Engineer: The binder covers a surface of strands and loops on the Mu-like prophage FluMu N-terminal domain-containing protein from Pseudovibrio.

The target sequence is MEKKRYRVLRAGFLHGTYRSEGEEVELFEKQAKVDLPPLGSRLTEMSVKTTKPAAAKSKASSQKAS

The starting antibody Fv is VH: QVQLVQSGAEVKKPGASVKVSCKASGYNFLYYFIHWVRQAPGQGLEWMGRIYPKLGLIKYAPRLQDRVTMTRDTSTSTVYMELSSLRSEDTAVYYCARGDATKSFYWGQGTTVTVSS VL: DVVMTQSPLSLPVTLGQPASISCKSSQSHVHPIIVLALNWFQQRPGQSPRRLIYELSNLASGVPDRFSGSGSGTDFTLKISRVEAEDVGVYYCMQNIQGPYTFGQGTRLEIK

A model of the two together, with the target as the first chain:
Amino acid sequence: MEKKRYRVLRAGFLHGTYRSEGEEVELFEKQAKVDLPPLGSRLTEMSVKTTKPAAAKSKASSQKAS
Amino acid sequence: QVQLVQSGAEVKKPGASVKVSCKASGYNFLYYFIHWVRQAPGQGLEWMGRIYPKLGLIKYAPRLQDRVTMTRDTSTSTVYMELSSLRSEDTAVYYCARGDATKSFYWGQGTTVTVSS
Amino acid sequence: DVVMTQSPLSLPVTLGQPASISCKSSQSHVHPIIVLALNWFQQRPGQSPRRLIYELSNLASGVPDRFSGSGSGTDFTLKISRVEAEDVGVYYCMQNIQGPYTFGQGTRLEIK
């Protein structure tokens, strides 16, 4: 289980740490779940942290990016 | 490299509207807030609002919320700010800016809007 | 709205001397960590602003370490340990904890 990157959409406490709006945080998926749809709305998932090869396309698509 | 390129200067009369564009490049447009900040001549900075392009989530400054509209076009990586019912006190340089966790705050070059009778 | 009040509004400084700019918030924050979302921006003549300090005391990328930020409660300070010619410009504090985000009115730093 790897940590994923999330953008903070609304300031507030997240697992005991205050996070500013626009902050990028790394969390395990289980830690983030309650703040992601449908349970919450404070976080949104970002693209994975892995370095992209020069020829590779971005994998930064969301489930709602249609 | 991160770049925000804004549309050109505009001269407007009181009561008109202005729409400023901000085209982003060099990063994933969807995942970063874009803010709008203006600066009247010889004055300080005023935050106007921000948009999260992926979700279209917008927050406006309360002083301006009745007159400002922010939109985005994800296909062109562009955000727009429209200010209606212009007054002379709306004369300012209008900036778009990207905030993020990279600890930099990238600014567009500014768009001068002059409102005169 | 949170009002951010800077002093002084004009700051003439001799090259090589220290400078200090104060920023005060109109509201005390409910939790001490909230004050850590205090930012400082520099705007050189004719340029867009740039961030100097984020989260109270952290230097943004490419900012020299002669700049430092500190503060607690409602009182915040930007310090320049030795002013250089390129430091001429206007300095703004900004809070981004509570909407709307608000800037101080600016401090114009000049070389005397």

Analyst: That surface combines charged Arg7, Glu21 and Glu23 with nonpolar or aromatic Leu9, Phe13 and Tyr18. Binder residues carry HC or LC for heavy or light chain, numbered sequentially along each, and unprefixed residues are the target's. All structures and changes in binding are computed predictions, unconfirmed by measurement.

Engineer: Could HC Y31D with LC L36K boost binding to the target?

Analyst: Yes, the predicted boost is large, and this becomes the best design so far. In CDR-H1, HC Asp31 keeps the tyrosine's backbone hydrogen bond to Arg7 and its packing against Met46, and adds hydrogen bonds to the side chain and backbone of Ser47. A short carboxylate plausibly suits that loop. HC Asn28 also gains a bond to Ser47, and HC Lys54 to Thr44. LC Lys36 grazes Tyr18, where leucine had no lasting contact.

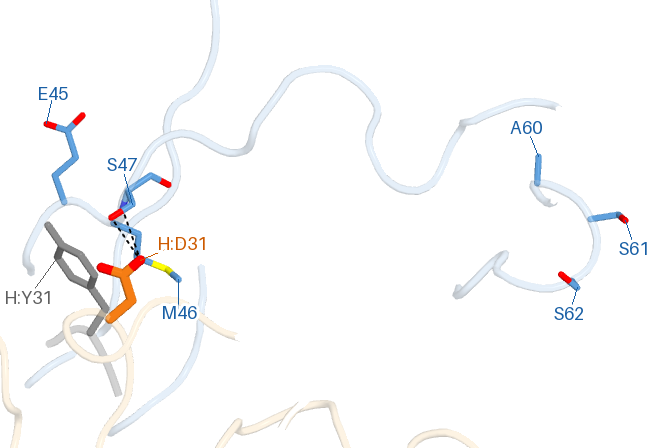
HC Y31D, with the old side chain gray, the new one orange, and target residues including Glu45, Met46 and Ser47 blue. Each close-up shows one of several predicted models, with close polar atoms joined by dashes; the text goes by what most predictions agree on, which may be fewer bonds.

Engineer: How do HC R50Y and LC E55T, I97Y and Y101M affect the thermodynamic favourability of binding?

Analyst: It goes down sharply in the prediction. HC Tyr50 replaces a salt bridge to Glu21 with a hydrogen bond and packing, while LC Met101 loses the hydrogen bond to that glutamate. LC Tyr97 only brushes Tyr18, where isoleucine packed, and the binder shifts. The weaker hold on Glu21 may outweigh any relief from removing LC Glu55's negative charge beside Glu23.

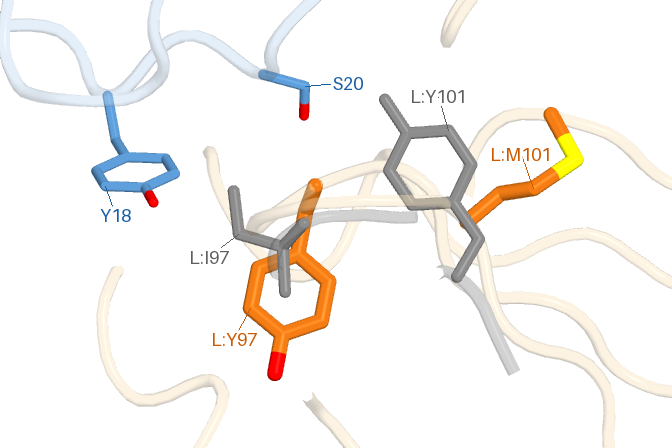
LC I97Y and Y101M with target Tyr18 and Ser20.

Engineer: Say whether HC L57Y with LC K36D hurts or helps binding.

Analyst: It is predicted to hurt badly. HC Leu57 lightly touched Leu9, as LC Lys36 did Tyr18, but the mutant cannot be placed reliably, so its contacts are unknown. Another carboxylate may be unwelcome on a surface bearing several glutamates.

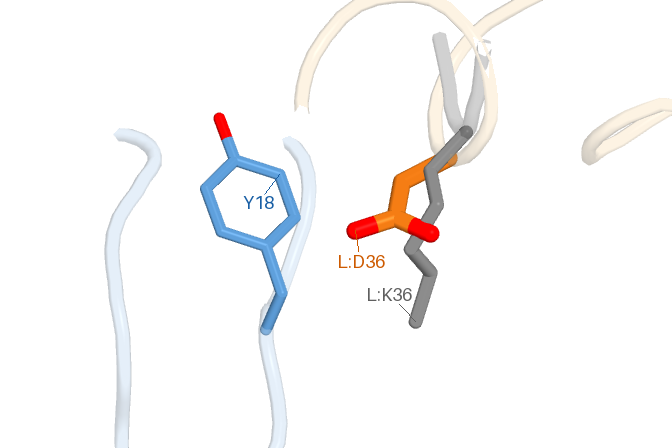
LC K36D with target Tyr18.

Engineer: Is HC D31V with LC K36Y harmful or helpful?

Analyst: Harmful, the prediction suggests. HC Val31 retains the Arg7 and Met46 contacts, but its nonpolar side chain cannot replace aspartate's hydrogen bonds to Ser47. In a shifted pose, LC Tyr36 packs against Tyr18 and makes a backbone hydrogen bond to Ser20, and HC Tyr32 bonds to Glu24. Those gains apparently fail to compensate.

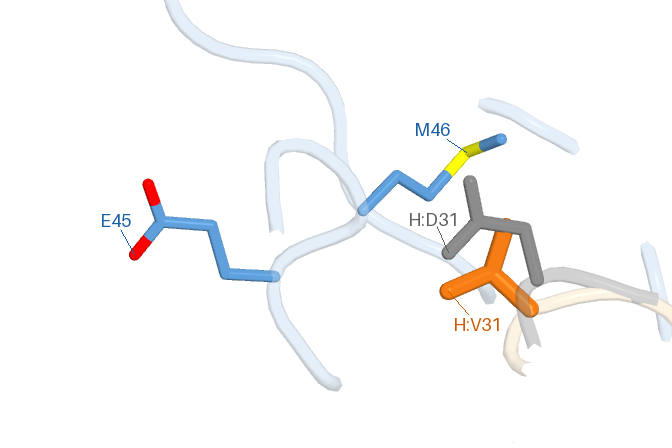
HC D31V with target Glu45 and Met46.

Engineer: Evaluate the effect on affinity of HC N28E, Y32P and Y52H with LC I97L.

Analyst: Predicted affinity decreases greatly, and no dependable pose emerges. Previously HC Asn28 bonded to Ser47, HC Tyr32 lay against Arg7, HC Tyr52 covered Arg7, Leu9 and Thr44, and LC Ile97 met Tyr18. Replacing both tyrosines around Arg7 could be costly, and proline may distort CDR-H1.

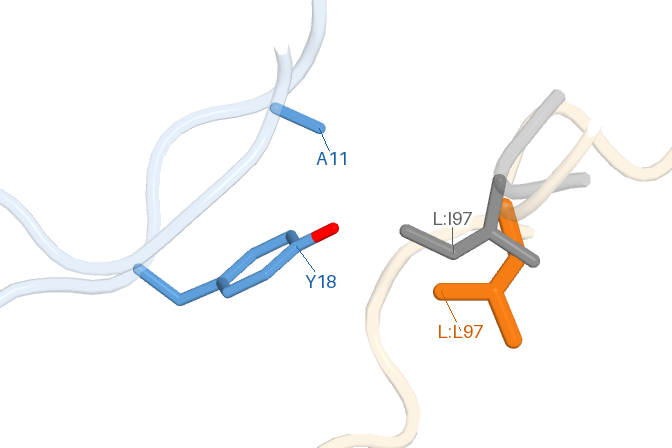
LC I97L with target Ala11 and Tyr18.

Engineer: Rank HC N28T plus LC H29L, P32E and I34L against the best design so far.

Analyst: The existing design is expected to bind more strongly. HC Thr28 merely skims Ser47, losing asparagine's hydrogen bond. The three CDR-L1 positions make no stable contact before or after. HC Asp100 gains a salt bridge to Arg7 and HC Thr102 meets Glu23, so the contacts explain the decline only partly.

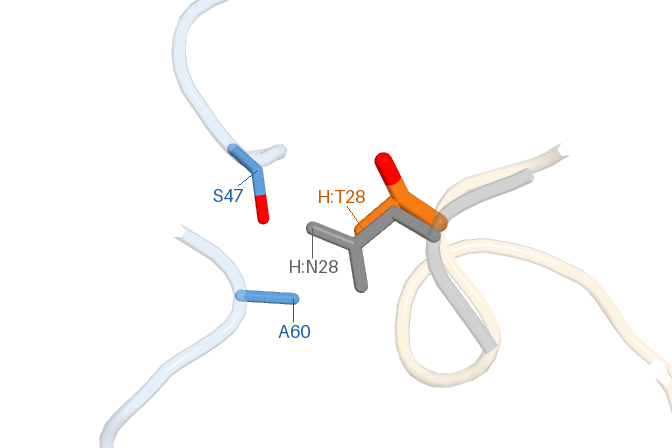
HC N28T with target Ser47 and Ala60.

Engineer: Could HC F33L and K54E with LC I33M and I97V strengthen binding?

Analyst: No, computed binding falls steeply, with no trustworthy placement. HC Phe33 lay across Leu9, Glu21 and Gly22, HC Lys54 bonded to Thr44 and the Glu45 backbone, and both LC isoleucines rested against Tyr18. Leucine may cover less surface than the flat ring, and the charge reversal would bring an acid toward Glu45.

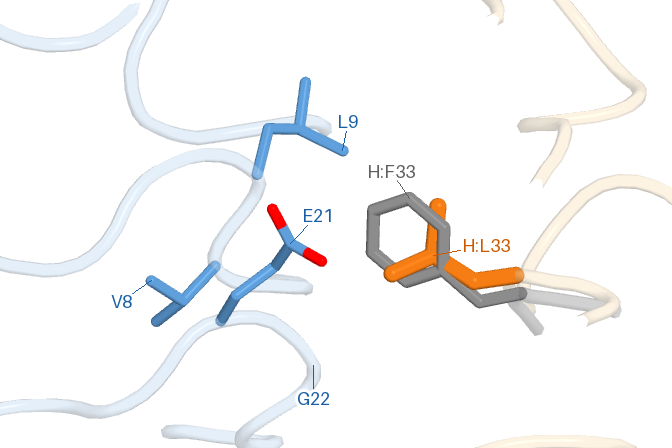
HC F33L with target Val8, Leu9, Glu21 and Gly22.

Engineer: What do HC A101R and LC K36F do to the favourability of binding?

Analyst: It is predicted to go down. In CDR-H3, HC Arg101 keeps alanine's packing against Glu23 and adds a salt bridge. However, LC Phe36 loses lysine's light touch on Tyr18, and the binder moves. The contacts offer no clear cause, but a new salt bridge evidently guarantees nothing.

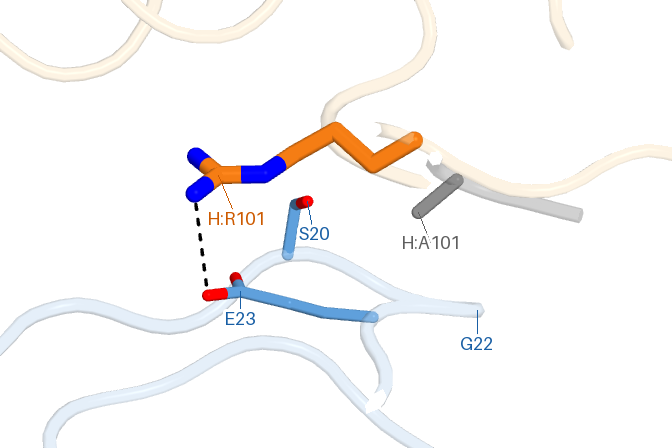
HC A101R with target Ser20, Gly22 and Glu23.

Engineer: Do HC D31L and F33L together hurt or help?

Analyst: They hurt predicted binding severely and leave the pose unresolved. A leucine side chain cannot supply HC Asp31's hydrogen bonds to Ser47, and it may fit Leu9, Glu21 and Gly22 less well than HC Phe33. Two CDR-H1 anchors are probably weakened at once.

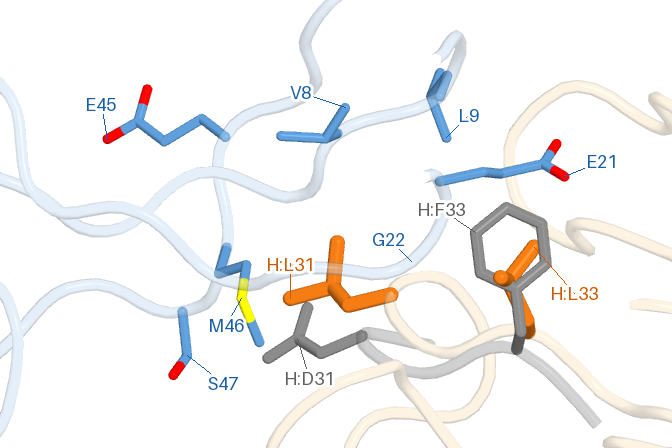
HC D31L and F33L with target Leu9, Glu21, Gly22, Met46 and Ser47.

Engineer: Is HC T102K with LC I33Y harmful or helpful?

Analyst: Helpful, by the prediction, and both substitutions carry forward. HC Thr102 had no persistent contact, whereas lysine reaches Glu23 to pack and form a salt bridge, despite approaching positive Arg19. LC Tyr33 keeps isoleucine's contact with Tyr18 and extends to Phe13. The charge pairing, the broader aromatic packing or both could be responsible.

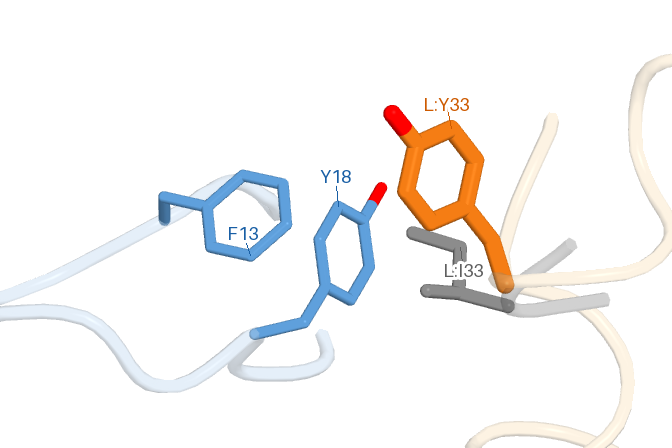
LC I33Y with target Phe13 and Tyr18.

Engineer: Evaluate how HC F33V and A101K affect affinity.

Analyst: Modelled affinity decreases greatly, without a credible bound arrangement. Valine is probably too small to span Leu9, Glu21 and Gly22 as HC Phe33 does. HC Ala101 sat against Gly22 and Glu23, where lysine's charge looks suitable but its length may not fit.

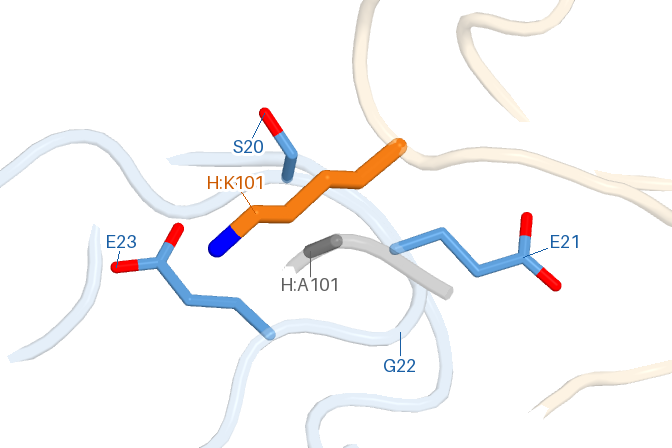
HC A101K with target Ser20, Glu21, Gly22 and Glu23.

Engineer: Which binds more strongly, the best design so far or its mutant with HC K54E, L55V and A101Y plus LC Y101G?

Analyst: The existing design, as modelled. HC Glu54 keeps the bond to Thr44 but loses the Glu45 backbone, HC Val55 gives up faint contacts with Leu9 and Thr44, and LC Gly101 drops the bond to Glu21. HC Tyr101 adds packing and a hydrogen bond at Ser20, but the binder shifts and HC Lys102 leaves Glu23. The lost polar contacts seem to dominate.

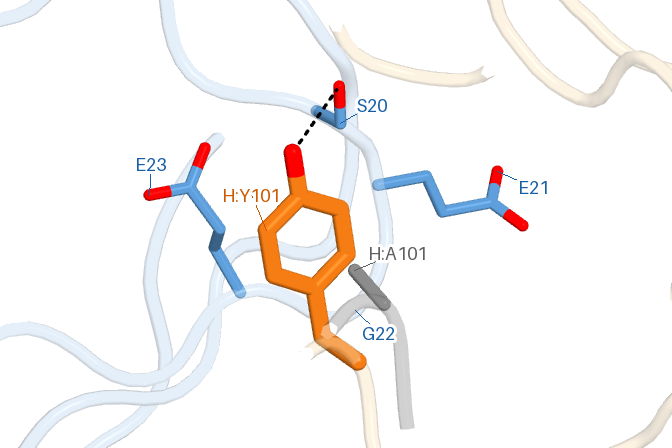
HC A101Y with target Ser20, Glu21, Gly22 and Glu23.

Engineer: Could HC R50G and L55G boost binding?

Analyst: No, a large reduction is predicted. Stripping these CDR-H2 side chains removes HC Arg50's salt bridge to Glu21 and HC Leu55's slight contact with Leu9 and Thr44. In the altered pose, HC Lys59 rests against Glu21 and HC Lys54 loses its bond to Thr44. The missing bridge is a likely cause, though glycines may also loosen the loop.

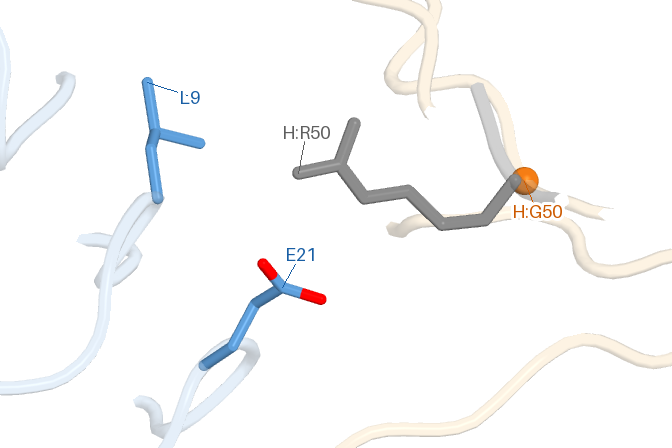
HC R50G with target Leu9 and Glu21.

Engineer: How does favourability respond to HC Y52F and A101V with LC P32E and Y33V?

Analyst: It goes up in the prediction, making this the best design so far. HC Phe52 still covers Arg7, Leu9 and Thr44, so the hydroxyl seems dispensable. HC Val101 keeps Glu23 but loses Gly22, LC Val33 keeps Tyr18 but loses Phe13, and LC Glu32 newly grazes Tyr18. As the binder repositions, HC Lys102 stops packing against Glu23, and LC Lys36 forms a salt bridge with it while nearing positive Arg19. That rearrangement may explain the gain, which no single substitution can claim.

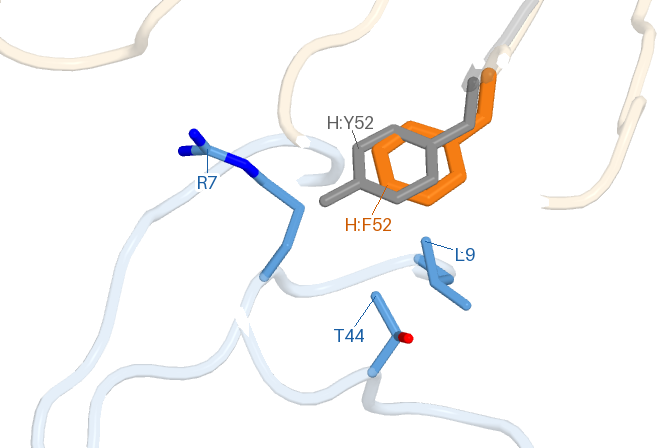
HC Y52F with target Arg7, Leu9 and Thr44.

Engineer: Say whether HC N28P, R50T and V101K with LC K36R hurt or help.

Analyst: They are expected to hurt greatly, and the pose becomes uncertain. HC Asn28 bonded to Ser47, HC Arg50 paired with Glu21, HC Val101 touched Glu23, and LC Lys36 engaged Tyr18, Ser20 and Glu23. LC Arg36 preserves the charge, but short, neutral HC Thr50 cannot form the Glu21 salt bridge, a plausible part of the loss.

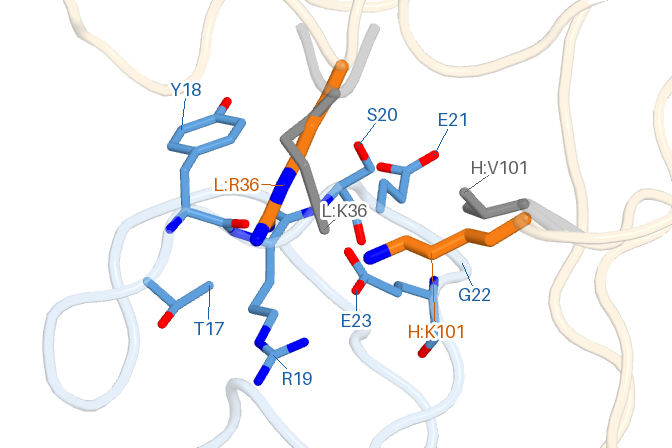
LC K36R and HC V101K with the target stretch from Thr17 to Glu23.

Engineer: Is HC D100S with LC A60D harmful or helpful?

Analyst: Neither, apparently: predicted binding stays about level, and the pair is not kept. The pose moves, and HC Ser100 loses both aspartate's salt bridge to Arg7 and its unfavourable closeness to Glu24, effects that may cancel. LC position 60 has no stable contact either way.

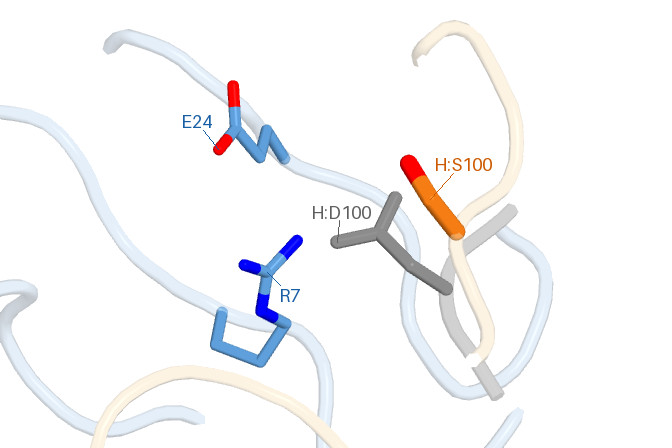
HC D100S with target Arg7 and Glu24.

Engineer: Evaluate the effect of HC F33V and R50K on affinity.

Analyst: Computed affinity drops sharply, with no reliable pose. HC Phe33 and HC Arg50 both engaged Glu21, one by packing and one by charge. Valine removes the ring, and lysine, though positive, lacks arginine's reach and forked hydrogen-bonding group. Either change could matter.

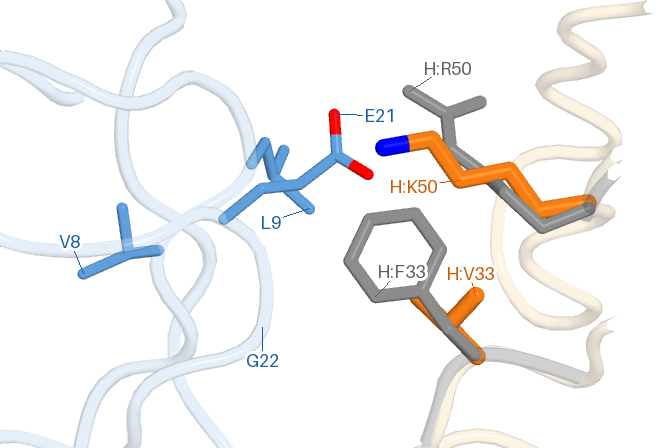
HC F33V and R50K with target Val8, Leu9, Glu21 and Gly22.

Engineer: Rank HC N28T and D100S plus LC V35R and A60D against the best design so far.

Analyst: They look equivalent in predicted strength, so the existing design stays. HC Thr28 trades the Ser47 hydrogen bond for a glancing contact, and HC Ser100 again sheds both attraction to Arg7 and repulsion from Glu24. Neither LC position engages the target before or after. HC Asn28's bond seems dispensable here.

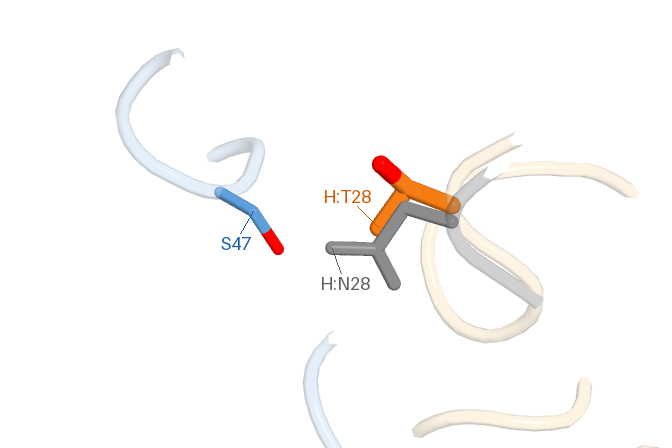
HC N28T with target Ser47.

Engineer: Which design is best overall?

Analyst: The one carrying HC Y31D, Y52F, A101V and T102K with LC P32E, I33V and L36K. It is predicted to bind far better than the start, with moderate confidence in its interface.

Its sequence is VH: QVQLVQSGAEVKKPGASVKVSCKASGYNFLDYFIHWVRQAPGQGLEWMGRIFPKLGLIKYAPRLQDRVTMTRDTSTSTVYMELSSLRSEDTAVYYCARGDVKKSFYWGQGTTVTVSS VL: DVVMTQSPLSLPVTLGQPASISCKSSQSHVHEVIVKALNWFQQRPGQSPRRLIYELSNLASGVPDRFSGSGSGTDFTLKISRVEAEDVGVYYCMQNIQGPYTFGQGTRLEIK

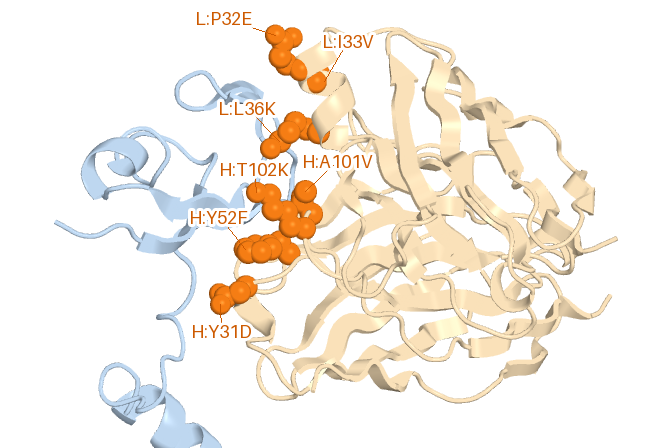
The final complex, with the target pale blue, the binder pale orange, and side chains that differ from the start as orange spheres.

Engineer: What does this target want from a binder?

Analyst: Substitutions always come in groups here, so individual preferences are inferred. The predictions favour surrounding Glu21 with a ring at HC 33, arginine at HC 50 and a hydrogen-bonding tyrosine at LC 101, joined in the final design by a salt bridge from HC Lys59. They also favour aspartate at HC 31 for Ser47, an aromatic ring at HC 52 over Arg7 and Leu9, and lysine at HC 54 for Thr44 and the Glu45 backbone. Toward Tyr18 and Glu23, they prefer lysine at LC 36, a packing side chain at LC 33 and a small nonpolar one at HC 101.

Above all, they argue against shrinking HC Phe33 or replacing HC Arg50, since every mutant doing either fares far worse. Aliphatic replacements for HC Asp31, an acid at HC 54, large side chains at HC 101 and replacements for LC Lys36 or LC Ile97 also consistently accompany weaker predicted binding.